Biochemist: The target is subunit A of an archaeal glutamine-hydrolyzing GMP synthase: MNIAISQRVIKKDKATDYDALEQDYAEYYGRFGITLVPVPNKTGDAGKFIEGLGIKGIILSGGNDVNPELYGQKAEKEKDVAPARDVMEGKLLEIAAQKNIPVLCECRGMQFLNVHFGGSIVRRALEEGRTAMRHVGTMHEVEIVDAAAAKYLGMGKAEVNSYHNNCISKEGLAKPLRIFAQSRDGMVEGAYHPKLPFAAVLWHPERKPHESKINRMLVDAFVRRELFWQ

The starting binder is a nanobody, numbered sequentially: QVQLVESGGGLVQAGGSLRLSCAASGSISSFKVAGWYRQAPGKQRELVATIDRYGFPDYADSVKGRFTISRDNAKNTVYLQMNSLKPEDTAVYYCRHGLNYDEDSPSYWGQGTQVTVSS

Where does it sit?

Structural biologist: Against the target's helices around Leu70, Glu94 and His116, and its loops carrying Gly118 and Lys175. The structures and outcomes here all come from computation, with no assay behind them.

Biochemist: The binder's Val33, in CDR1, grazes target Gly118. Verdict on V33R?

Structural biologist: Strongly detrimental in the prediction. No reliable pose emerges, perhaps because long, charged arginine cannot fit where valine does.

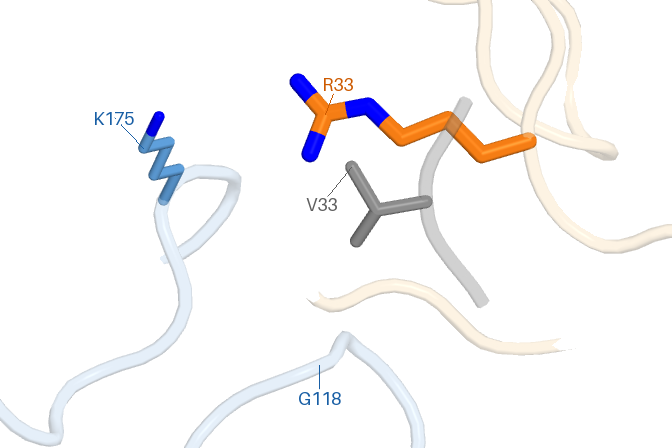
V33R near target Gly118 and Lys175, with the old side chain gray, the new one orange and target residues blue. Only one of the repeated predictions is pictured each time, with dashes for its possible hydrogen bonds; only those that persist from model to model count as bonds in the text.

Biochemist: Neighboring Lys32 hydrogen-bonds to the target's Leu70 backbone and rests against Val115, His116 and Gly118. Does K32S enhance predicted binding?

Structural biologist: No, it is predicted to reduce it. Serine only brushes the target from Val115 to Gly118 and is probably too short to reach Leu70. New contacts from binder Asp52 to target Pro176, and binder Arg53 to target His116, do not compensate.

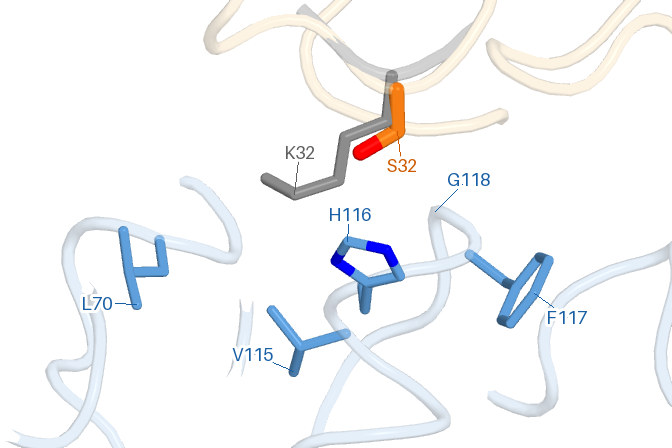
K32S beside target Leu70 and Val115 through Gly118.

Biochemist: In CDR3, Asn100 hydrogen-bonds to the target's Tyr71 backbone and contacts Gly118. Which direction does modelled binding move with N100S?

Structural biologist: Upward, so this variant becomes the parent. Serine loses that hydrogen bond and only skims target Gly118 and Gly119, so the contacts don't explain the gain. A compact residue may fit more easily beside this loop.

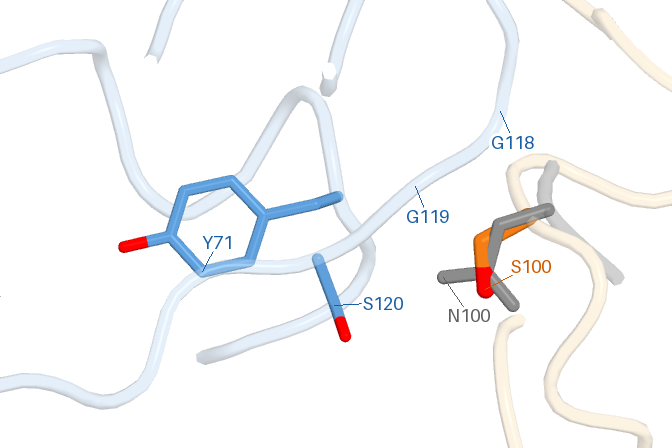
N100S with target Tyr71, Gly118 and Gly119.

Biochemist: Binder Asp58 forms a salt bridge with target Lys175, and binder Pro106 lies against target Gly72. What is expected of D58Q with P106D?

Structural biologist: Binding is likely impaired relative to the parent. Glutamine still meets Lys175 but cannot pair with its charge, and aspartate hardly reaches Gly72. Either loss could be responsible.

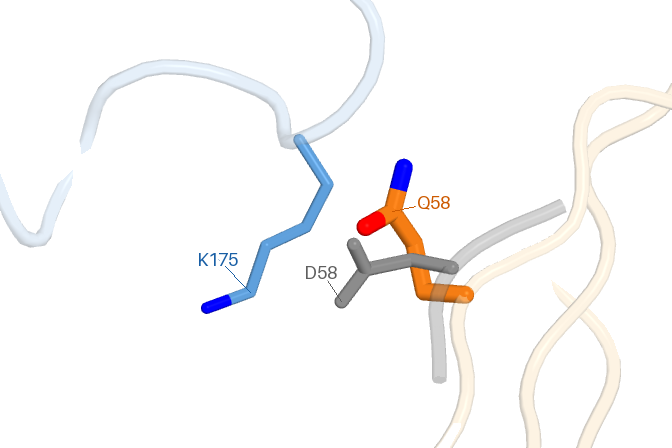
D58Q beside target Lys175.

Biochemist: Binder Asp52 lightly touches target Phe117 and Pro176, while binder Ser105 has no consistent partner. Should D52Y with S105Y be expected to bind worse than the parent?

Structural biologist: Yes, it is predicted to be far worse, and it cannot be placed with confidence. Tyrosine might crowd position 52, but the two substitutions are not separated.

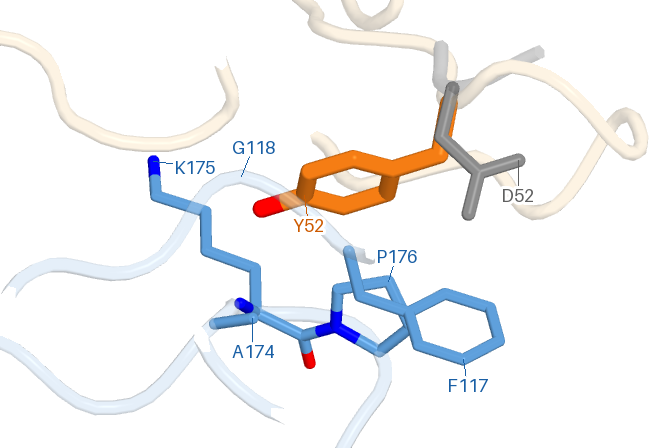
D52Y overlaid on the parent's pose, near target Phe117, Lys175 and Pro176.

Biochemist: Binder Leu99 skims target Glu69, Leu70, Gly72 and Gly118, and binder Ser100 skims Gly118 and Gly119. Verdict on L99P with S100Q?

Structural biologist: Predicted to be very detrimental, with no dependable pose. Proline could distort the CDR3 backbone, or glutamine could be too long for the space beside the glycines.

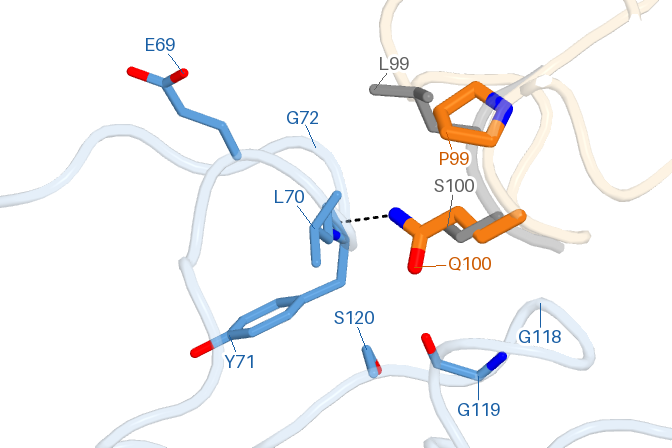
L99P and S100Q near target Glu69 through Gly72 and Gly118 through Ser120.

Biochemist: Starting again from the binder's lightly engaged Ser100 and free Ser105, does S100N with S105Y enhance predicted binding?

Structural biologist: No, predicted binding falls sharply. Asn100 meets target Gly118, while Tyr105 lies against target Tyr71 and Gly72 and hydrogen-bonds to Gln73. However, binder Lys32 loses its packing against target Val115 and His116, and binder Arg53 loses a hydrogen bond to His116. The new contacts may come at the price of shifting the binder off that helix.

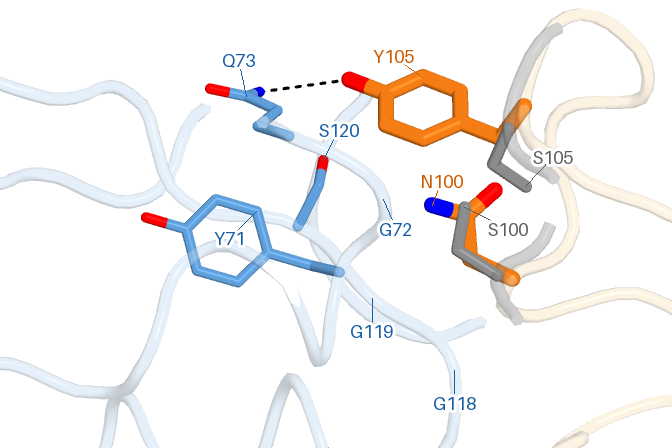
S100N and S105Y with target Tyr71, Gly72, Gln73 and Gly118.

Biochemist: Binder Phe31 makes no lasting contact, while Phe56, in CDR2, sits against target His193, Lys195 and Leu196. Which way does computed binding move with F31L and F56Y?

Structural biologist: Upward, and both are carried forward. Leu31 also lacks a steady partner, while Tyr56 now lies against target Lys175 and Pro176. Its more polar ring may suit that loop, though an indirect contribution from Leu31 remains possible.

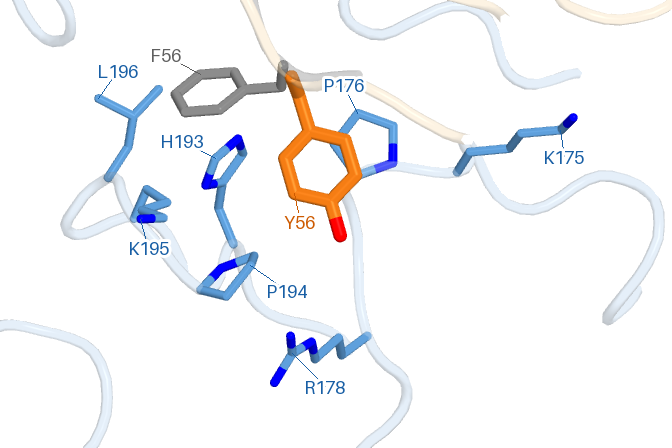
F56Y with target Lys175, Pro176 and His193 through Leu196.

Biochemist: Binder Ser100 still just brushes target Gly118 and Gly119. What is the expected outcome of S100T?

Structural biologist: Likely improved, giving a new parent. Threonine nestles against target Tyr71 and Gly118. Its extra methyl group probably fills space that serine leaves empty, without the longer reach of asparagine or glutamine.

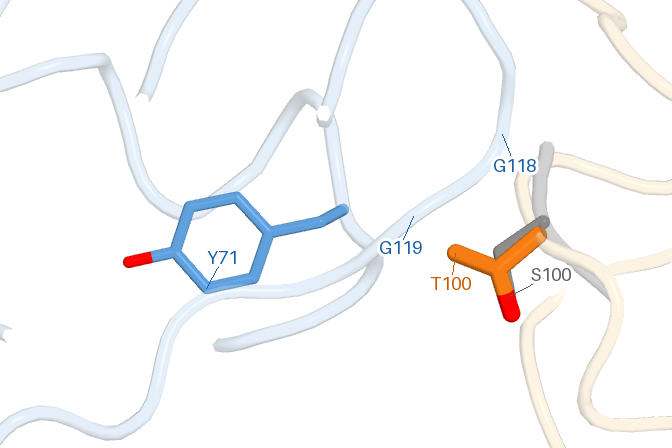
S100T with target Tyr71, Gly118 and Gly119.

Biochemist: Binder Tyr54 contacts target Ala97, His116 and Phe117, hydrogen-bonding to His116. Binder Tyr101 shares a backbone hydrogen bond with target Gly118 and lies against it, Ala174, Lys175 and Pro176. Is Y54M with Y101F expected to bind worse?

Structural biologist: Yes, much worse by prediction. Met54 keeps only Ala97, whereas Phe101 keeps tyrosine's contacts. Binder Asp58 also loses target Lys175, salt bridge included, although binder Asp52 gains packing against Pro176. Losing the ring and hydroxyl at 54 is a plausible cause, but this pair cannot establish it.

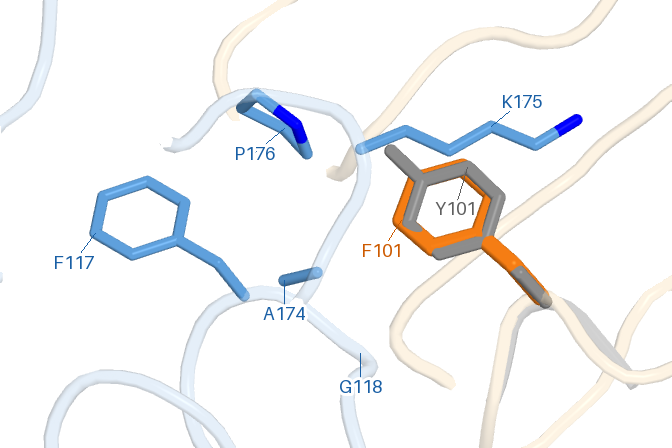
Y101F in the double variant, with target Gly118 and Ala174 through Pro176.

Biochemist: In the parent, Tyr101 has those same contacts and Leu99 only grazes the target around Leu70 and Gly118. Verdict on L99Y with Y101H?

Structural biologist: Detrimental, as computed. Tyr99 settles against target Tyr71 and Gly72. His101 keeps the backbone pairing and adds hydrogen bonds to the target's Gly118 and Glu171 backbones, but packs only against Lys175. Binder Lys32 also loses a hydrogen bond to the target's Val115 backbone. The added polar contacts may not repay these losses.

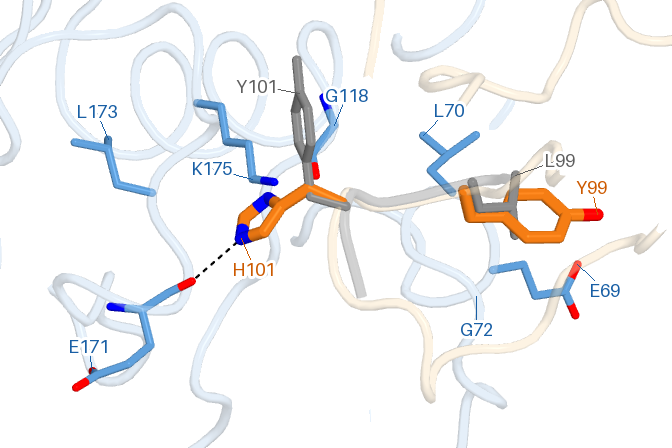
L99Y and Y101H with target Leu70, Gly72, Gly118, Glu171 and Lys175.

Biochemist: Binder Asp52 sits at the edge of target Phe117 and Pro176, and binder Asp58 pairs with Lys175. Does D52L with D58Y enhance modelled binding?

Structural biologist: No, modelled binding drops steeply, and the pose is uncertain. Two carboxylates give way to larger, neutral side chains, so lost charge pairing or crowding could be the cause.

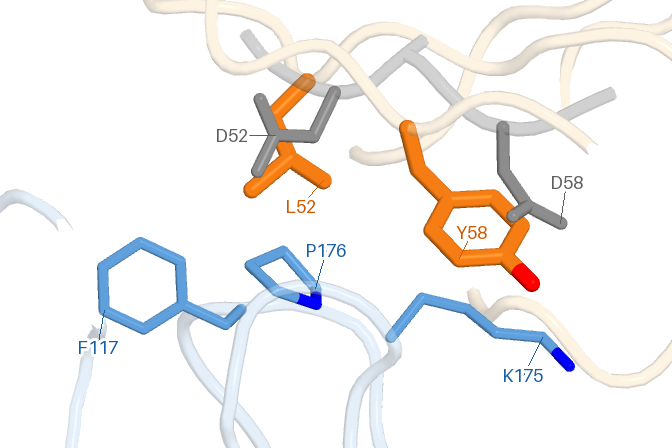
D52L and D58Y near target Phe117, Lys175 and Pro176.

Biochemist: Binder Arg53 forms a salt bridge with target Glu94, while binder Tyr54 covers Ala97, His116 and Phe117. Where does predicted binding go with R53H and Y54N?

Structural biologist: Far downward. His53 offers Glu94 a hydrogen bond in place of the salt bridge, and Asn54 merely brushes target Glu94, Phe117 and Leu196. Binder Lys32 again loses its bond to target Val115. CDR2 seems to lose much of its hold on these helices.

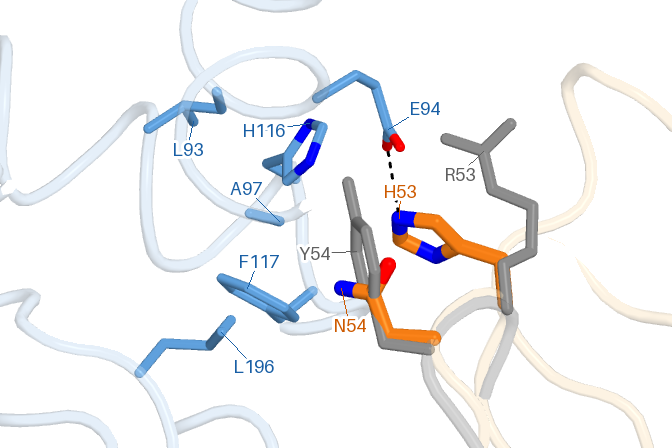
R53H and Y54N with target Glu94, Ala97, His116 and Phe117.

Biochemist: Binder Tyr101 spans target Gly118 and Ala174 through Pro176. What is expected of Y101F alone?

Structural biologist: Likely impaired relative to the parent. The contacts are unchanged and don't explain it, though the hydroxyl may suit a partly solvated position near Lys175. The drop is smaller than with Y54M included, suggesting that methionine carries its own cost.

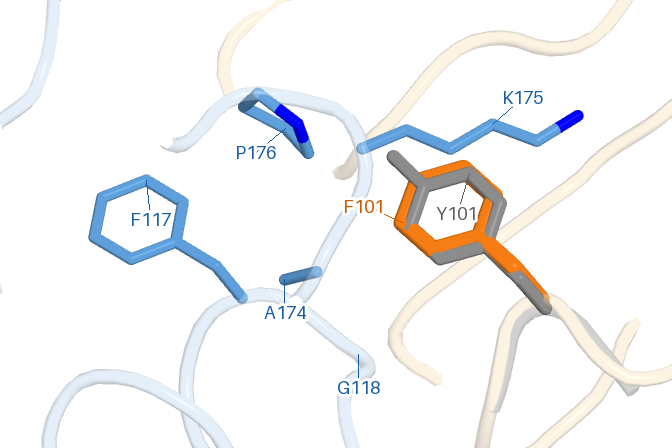
Y101F alone, with target Gly118 and Ala174 through Pro176.

Biochemist: Which design comes out best overall?

Structural biologist: The one carrying F31L, F56Y and N100T. It is predicted to bind far better than the start, with a confidently modelled interface. Its sequence is: QVQLVESGGGLVQAGGSLRLSCAASGSISSLKVAGWYRQAPGKQRELVATIDRYGYPDYADSVKGRFTISRDNAKNTVYLQMNSLKPEDTAVYYCRHGLTYDEDSPSYWGQGTQVTVSS

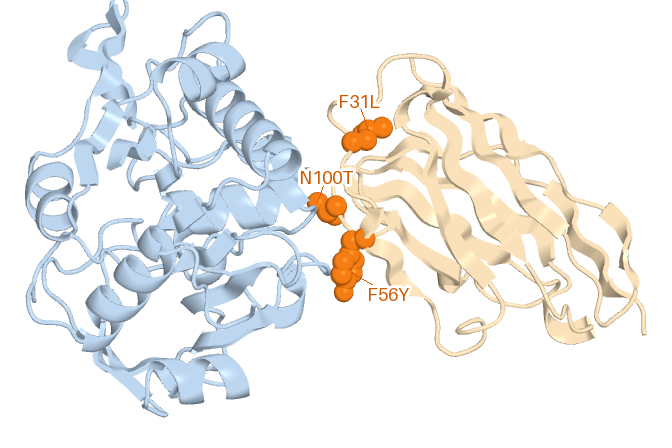
The final complex, with the target pale blue, the binder pale orange and the side chains that differ from the start as orange spheres.

Biochemist: So what does this target want from a binder?

Structural biologist: The predictions favor a long lysine at binder position 32, reaching the target's Leu70 and Val115 backbones. They favor tyrosine at 54, against target His116 and Phe117, and at 101, spanning the Gly118 and Lys175 loops. Compact threonine does best at 100, and Tyr56 against target Pro176 is favored together with Leu31.

They also support keeping binder Arg53 and Asp58 opposite target Glu94 and Lys175, although neither is changed alone. They disfavor arginine at 33, serine at 32 and phenylalanine at 101. Bulk at 52 or 105 and proline at 99 also look risky, but that evidence comes only from paired substitutions.